# Nanobody variants against a bacterial DUF1285 domain-containing protein

Target sequence: MARAGFTAISSGKIRFGKDGRWYSDDEPIPNRAICRLFSRALKVQPNGRGRLELGEDKADVTIEDTPWVVVAVEGDPARGFTVVLNDETREPLDPASLRVGAENVLYCRVKGGHEARFLRPAYYDLLRHAEPDEGGRVVLPVGGRRVPLGERPA

Starting nanobody (both chains numbered sequentially): QVQLVESGGGLVQPGGSLRLSCAASGFILIIYTMNWVRQPPGKGLEWVSDISPVEGTTTYADSVEGRFTIIRDNDKKMVYLQMTSLKTEDTAVYYCARGSMDSGYAPSISELDYEGQGTQVTVSS

Modelled complex:
Amino acid sequence: MARAGFTAISSGKIRFGKDGRWYSDDEPIPNRAICRLFSRALKVQPNGRGRLELGEDKADVTIEDTPWVVVAVEGDPARGFTVVLNDETREPLDPASLRVGAENVLYCRVKGGHEARFLRPAYYDLLRHAEPDEGGRVVLPVGGRRVPLGERPA
Amino acid sequence: QVQLVESGGGLVQPGGSLRLSCAASGFILIIYTMNWVRQPPGKGLEWVSDISPVEGTTTYADSVEGRFTIIRDNDKKMVYLQMTSLKTEDTAVYYCARGSMDSGYAPSISELDYEGQGTQVTVSS
Repeated sequence: MARAGFTAISSGKIRFGKDGRWYSDDEPIPNRAICRLFSRALKVQPNGRGRLELGEDKADVTIEDTPWVVVAVEGDPARGFTVVLNDETREPLDPASLRVGAENVLYCRVKGGHEARFLRPAYYDLLRHAEPDEGGRVVLPVGGRRVPLGERPA
Repeated sequence: QVQLVESGGGLVQPGGSLRLSCAASGFILIIYTMNWVRQPPGKGLEWVSDISPVEGTTTYADSVEGRFTIIRDNDKKMVYLQMTSLKTEDTAVYYCARGSMDSGYAPSISELDYEGQGTQVTVSS
């Protein structure tokens, strides 16, 4: 029976996966409203680790790749694009923030400067508007720029 | 580690009321179904009530429906059982227990955690 003092220690291991799902002790958290709440409350610390504080509930979060993921993209090159994040928020895509990382994974910046990994469907949403470039590469013509999107998937 | 600490039990007369409290620590409360179970004298554990993650959908054993109310306060990491119209049959040690993360899954007592000594409720004249 606890008398007084601080209860040390994390709840079960909380992880945000590169697949855009939340995990508790490596089991997927099935409730979509909880997952949305977690992603909207997530704070990213300077060392890249995550933190959740929900009232008196406090937990460290292991972030596998990026603290948010892009699940869909809306719009077109003439009007600009909007990214839809795993927490169901929407932001204008900043084309200057697009970066192709390892394994041909596309990233952008969201939430005031944090990277977000594109899931495959969101990547294909952009590829619909891409043009071929040299060596099997593709570019997105947007905002008067030709933004690299990596290599066209097979 | 998971810790659940129950309190608020006591001696009451039939028809009386009590509110049990459960302080949760060592896990994020909002993601789990939370339960009350009880052990009457000389009997095994009986499920009393549960409350789903987040949205707070509640279910109750037939013997307590209409008289007991389960409440969660995720901000304070607390679960309560408001008991009214108490009967001698409600005499038991009451335990707070953590269930599954799946709100559509019907729990069984074997999948529930409970901690500590529980809290004694005695309903007697």

All structures and outcomes here were computed, and none was measured in an assay.

## L29N, I31M and S103L

In the starting binder, L29 made a backbone hydrogen bond to target D57, I31 lay against target I34 and F38, and S103 had no steady contact. Changing all three gave a weaker predicted binder. It could not be placed confidently on the target, so the cause stayed unclear.

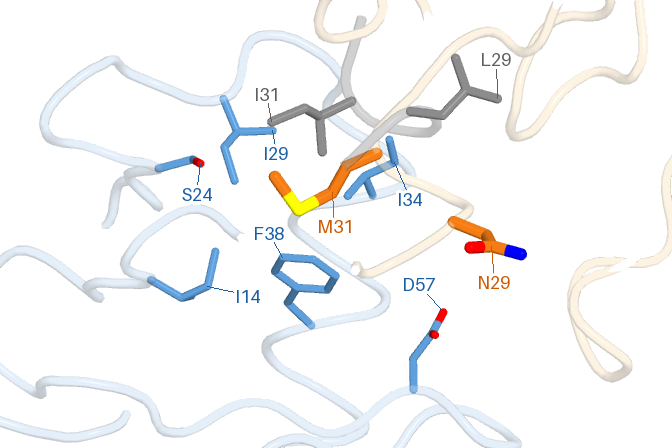
Binder I31M and L29N, old side chains gray and new orange, with target residues including I34, F38 and D57 in blue. Dashes in these pictures mark polar contacts in a single prediction; the text goes by what most predictions agree on, which may be fewer bonds.

## I28F

Binder I28, which touched target I14, F38, D57 and A59, became phenylalanine. Predicted binding improved greatly, and this mutant became the current lead. The ring kept those partners and also reached target L52, L54 and K58, probably filling a largely hydrophobic pocket that isoleucine had only partly occupied.

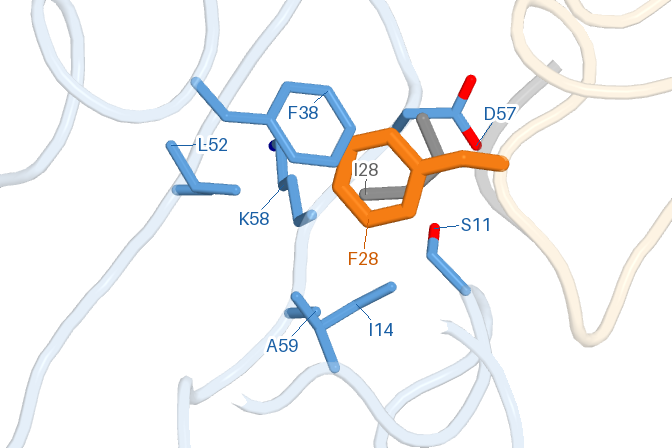
Binder I28F with target I14, F38, L52 and K58.

## I31L, S108T and I109L

Binder I31 rested on target I29, I34 and F38, while binder S108 and I109 made no lasting contact. With all three changed, the binder was predicted to hold on more loosely than the current lead. L31 touched the same residues and the other two gained no partners, so the contacts did not explain the loss.

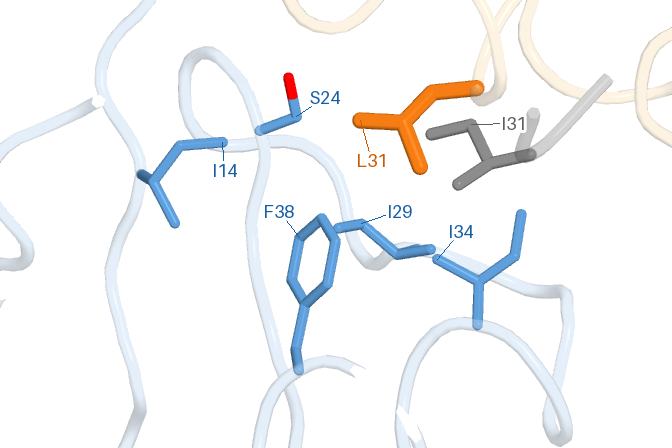
Binder I31L with target I29, I34 and F38.

## I31L

This mutant changed only binder I31, on target I29, I34 and F38. It was a weaker predicted binder than the current lead. The partners stayed the same, so leucine's different branching may have fitted less well in this background.

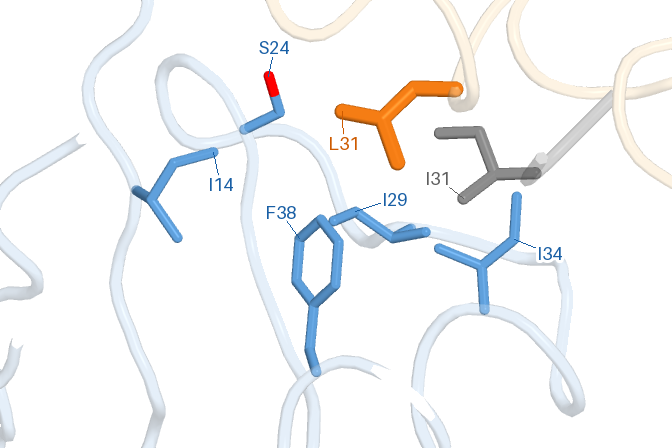
Binder I31L beside target I14, I29, I34 and F38.

## G26N and F27Y

Binder G26 shared a backbone hydrogen bond with target G12, and binder F27 grazed target G12 and D57. Changing both brought a decline in predicted binding. N26 only brushed target S11, binder Y27 and R98 met target I9, and binder Y114 made a backbone hydrogen bond with target T7. These gains may not have repaid the loss of glycine's bond and flexibility.

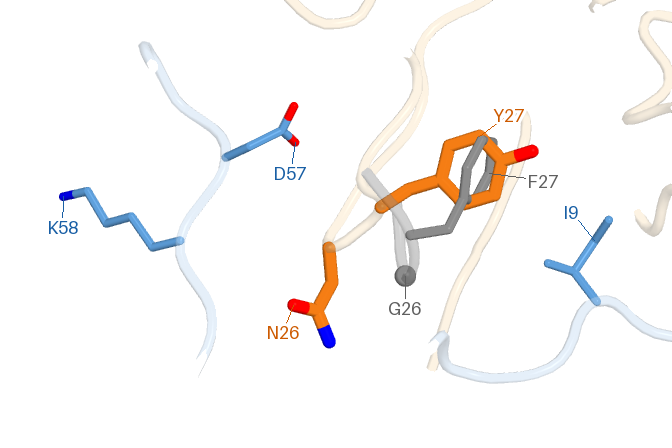
Binder F27Y and G26N with target I9, D57 and K58, the old binder overlaid on the new pose.

## I31H

Histidine replaced binder I31 against target I29, I34 and F38. The modelled hold was far looser than the current lead's, and no reliable pose emerged. A polar ring probably suited this hydrophobic patch poorly.

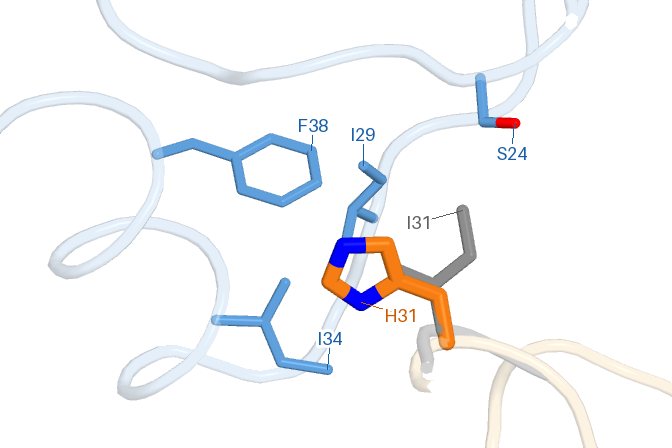
Binder I31H overlaid on the earlier pose, with target I29, I34 and F38.

## M101Q

Binder M101 lay across target E27, I29 and P30. Its glutamine mutant was predicted to bind more weakly than the current lead. Q101 kept only target P30, and binder Y32 lost its hydrogen bond to target S24. An amide likely covered this partly nonpolar loop less well than methionine.

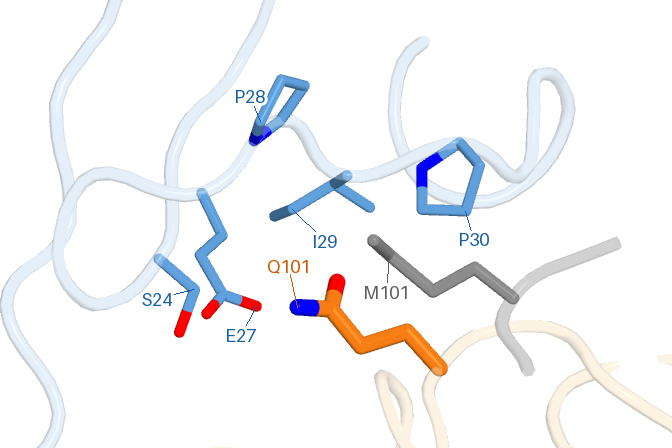
Binder M101Q with target S24, E27, I29 and P30.

## F28L and L29N

Binder F28 filled the pocket, and L29 bonded through its backbone to target D57. Predicted binding declined with the two changes. The backbone bond survived and binder I30 added another, but L28 fell short of target L52 and L54. Poorer pocket filling was a plausible cause, although neither change was tested alone.

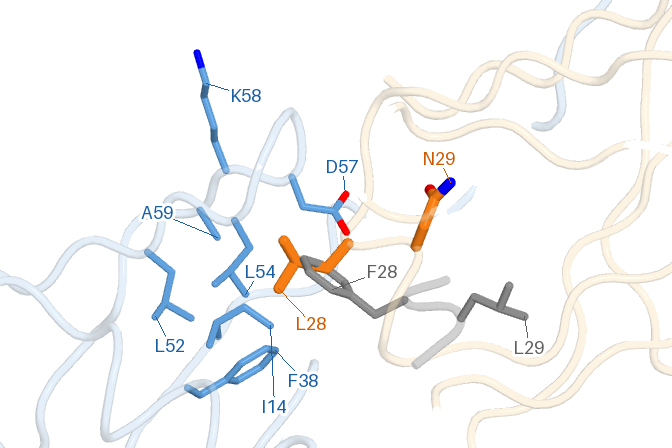
Binder F28L and L29N with target F38, L52, L54 and D57.

## F27L

Binder F27 only skimmed target G12 and D57. With leucine there, the binder was expected to grip less tightly than the current lead. L27 grazed target D57, while binder L4 met target I9 and binder Y114 met target F6. With so little direct contact at stake, the ring may have mattered for supporting the binder's own loop.

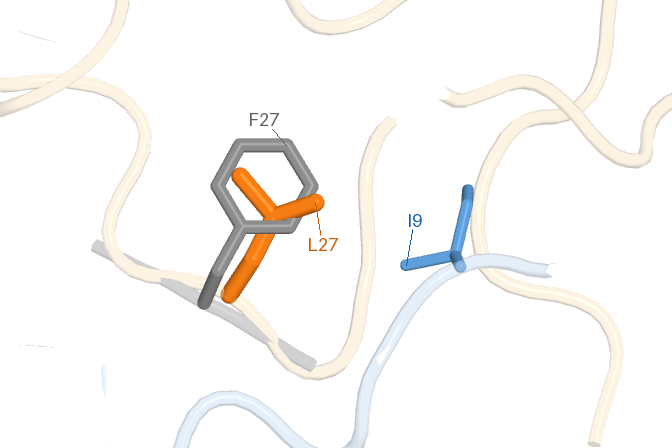
Binder F27L with target I9, the old binder overlaid on the new pose.

## M101Q and P107G

Binder M101 covered target E27, I29 and P30, whereas binder P107 had no steady partner. The double mutant was computed to be weaker than the current lead. Q101 hydrogen-bonded to the backbone of target S24, binder Y32 lost its bond to that serine, and G107 gained nothing. The new bond apparently could not replace methionine's packing.

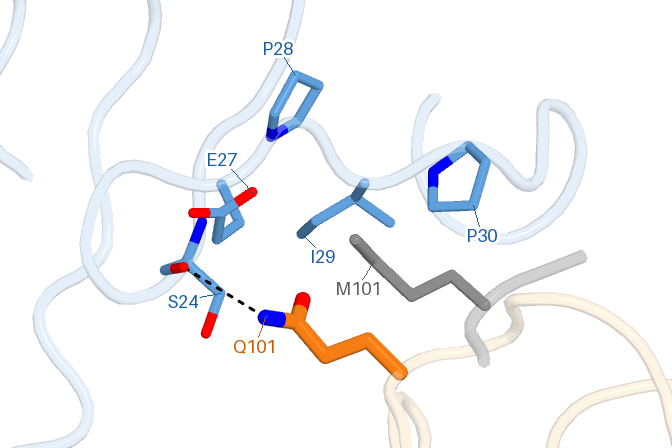
Binder M101Q beside target S24, E27, I29 and P30.

## F27S

Binder F27, in light contact with target G12 and D57, became serine. Predicted binding fell sharply. S27 brushed target S11 and D57, and binder E115 reached target I9. A larger loss than with leucine fitted the idea that the loop needed hydrophobic bulk here.

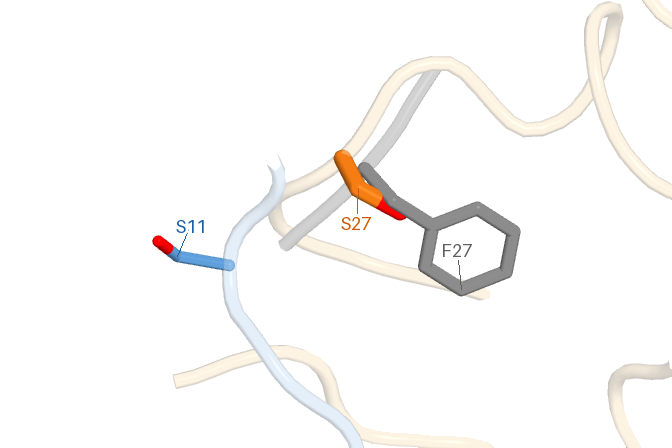
Binder F27S with target S11, the old binder overlaid on the new pose.

## F28I, L29F and V54I

Binder F28 occupied the pocket, L29 bonded to target D57, and binder V54 touched target I34. After these changes, the predicted hold was looser than the current lead's. F29 and I54 kept their contacts, but I28 lost target L52, L54 and K58. That probably outweighed new contacts from binder F27, R98 and Y114 to target S11, S10 and F6, respectively.

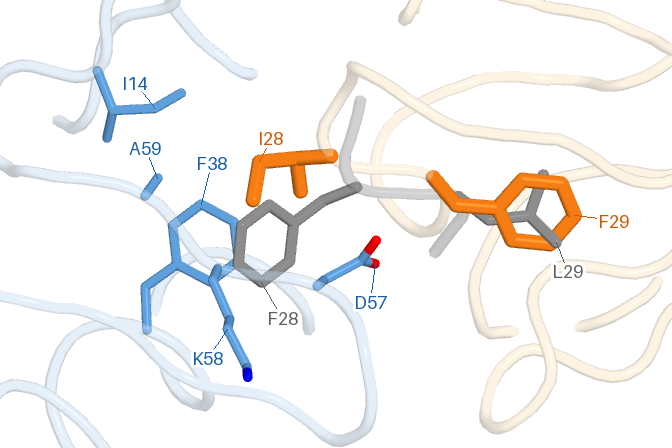
Binder F28I and L29F with target I14, F38 and D57, the old binder overlaid on the new pose.

## F28Y, M101F and D102T

In the binder, F28 sat in the pocket, M101 covered target E27, I29 and P30, and D102 grazed that proline. The triple mutant was a far weaker predicted binder than the current lead. Without a dependable pose, the loss could not be traced to one change.

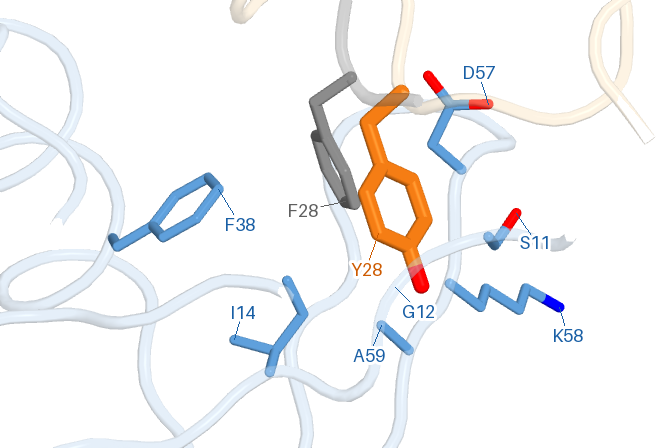
Binder F28Y with target I14, F38, D57 and A59.

## I31K and Y32F

Binder I31 lay on target I29, I34 and F38, and binder Y32 hydrogen-bonded to target S24. Changing both caused a steep decline in predicted binding and left the pose uncertain. A charge on the hydrophobic patch and the missing tyrosine hydroxyl could each have contributed.

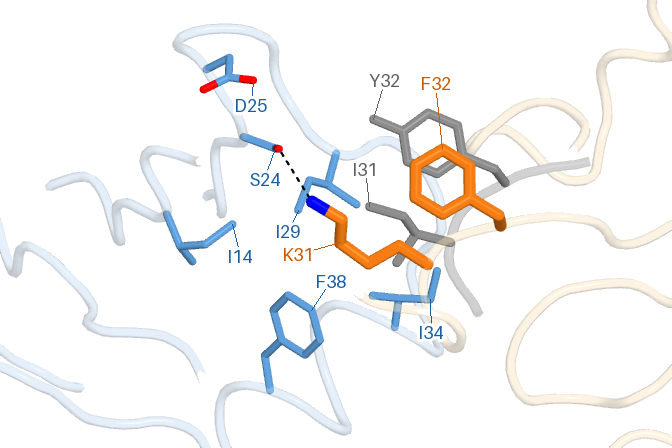
Binder I31K and Y32F with target S24, I29, I34 and F38.

## V54L and A106P

Binder V54 leaned on target I34, and binder A106 had no stable contact. After both changes, the binder was predicted to hold on more tightly and became the current lead. Binder L54 still touched target I34 and P106 found no partner, so the contacts revealed neither the reason nor which change helped.

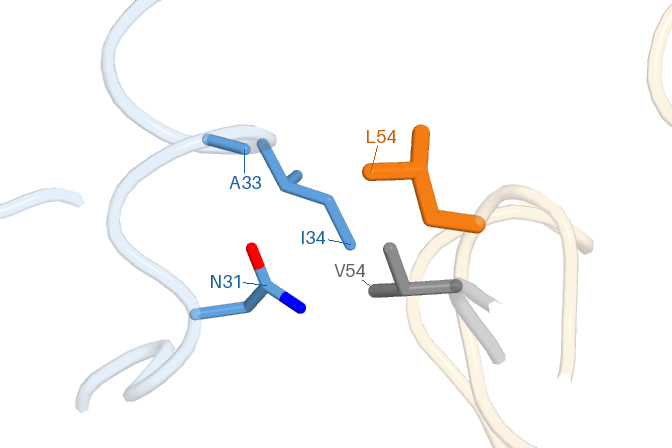
Binder V54L with target N31, A33 and I34.

## F28Y

In the current lead, binder F28 touched target S11, I14, F38, L52, L54, D57, K58 and A59. The tyrosine mutant was by far the weaker predicted binder. Y28 hydrogen-bonded to the backbones of target L52 and D57 but lost target S11 and I14, while binder D113 met target I9. Accommodating the hydroxyl probably shifted the ring out of its best fit.

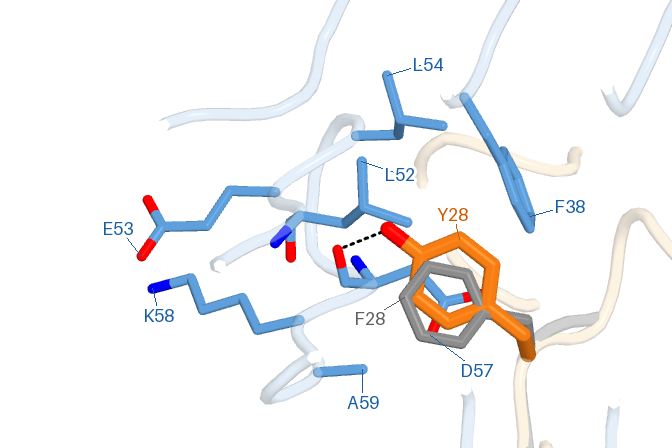
Binder F28Y with target F38, L52, L54 and D57, the old binder overlaid on the new pose.

## I31L, L54G and P106A

Binder I31 touched target I29, I34 and F38, binder L54 also met target I34, and binder P106 had no steady contact. Together, the changes improved predicted binding, making this mutant the current lead. L31 kept the same partners, G54 only grazed target I34, A106 made no lasting contact, and binder I30 now settled against target I34. Since I31L alone had hurt earlier, removing the side chain at binder position 54 may have allowed a better arrangement, though no mutant isolated this.

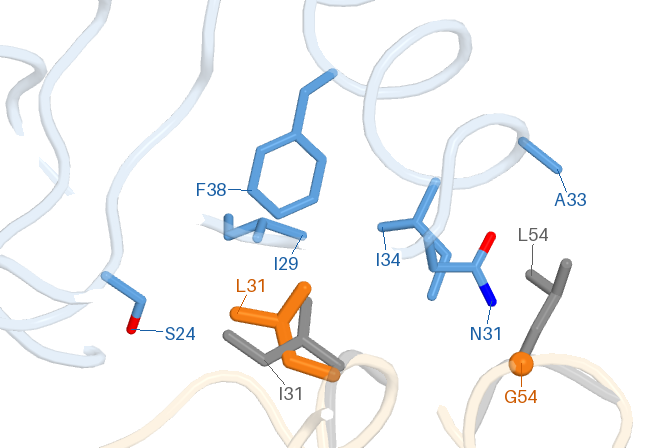
Binder I31L and L54G with target I29, N31, I34 and F38.

## What this target wants from a binder

The best design carried I28F, I31L and V54G and was predicted to bind far better than the start.

Final sequence: QVQLVESGGGLVQPGGSLRLSCAASGFFLILYTMNWVRQPPGKGLEWVSDISPGEGTTTYADSVEGRFTIIRDNDKKMVYLQMTSLKTEDTAVYYCARGSMDSGYAPSISELDYEGQGTQVTVSS

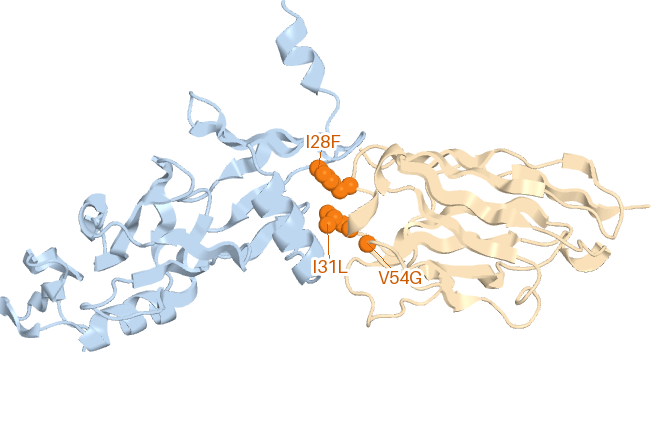
The final complex, with the target pale blue, the binder pale orange and side chains differing from the start as orange spheres.

The predictions favored phenylalanine at binder position 28, in the pocket lined by target I14, F38, L52 and L54. Designs with smaller aliphatic residues there fared worse, and those with tyrosine far worse.

Binder position 31 suited an aliphatic side chain against target I29, I34 and F38, with the choice of isoleucine or leucine apparently depending on its surroundings. Mutants carrying histidine or lysine there did very poorly. Binder I30 also covered target I34 in the best design, where binder position 54 needed no side chain.

The models preferred methionine to glutamine at binder position 101, over target E27, I29 and P30. They also favored keeping binder G26 and F27, although the ring scarcely touched the target.

Polar contacts completed the final interface: backbone hydrogen bonds from binder L29 to target D57 and from binder D75 to target E56, plus binder K77's salt bridge to target D57 and hydrogen bond to target S11. Binder D75 and K77 were never varied. Overall, the predictions favored well-fitted nonpolar packing and disfavored trading it for extra hydrogen bonds.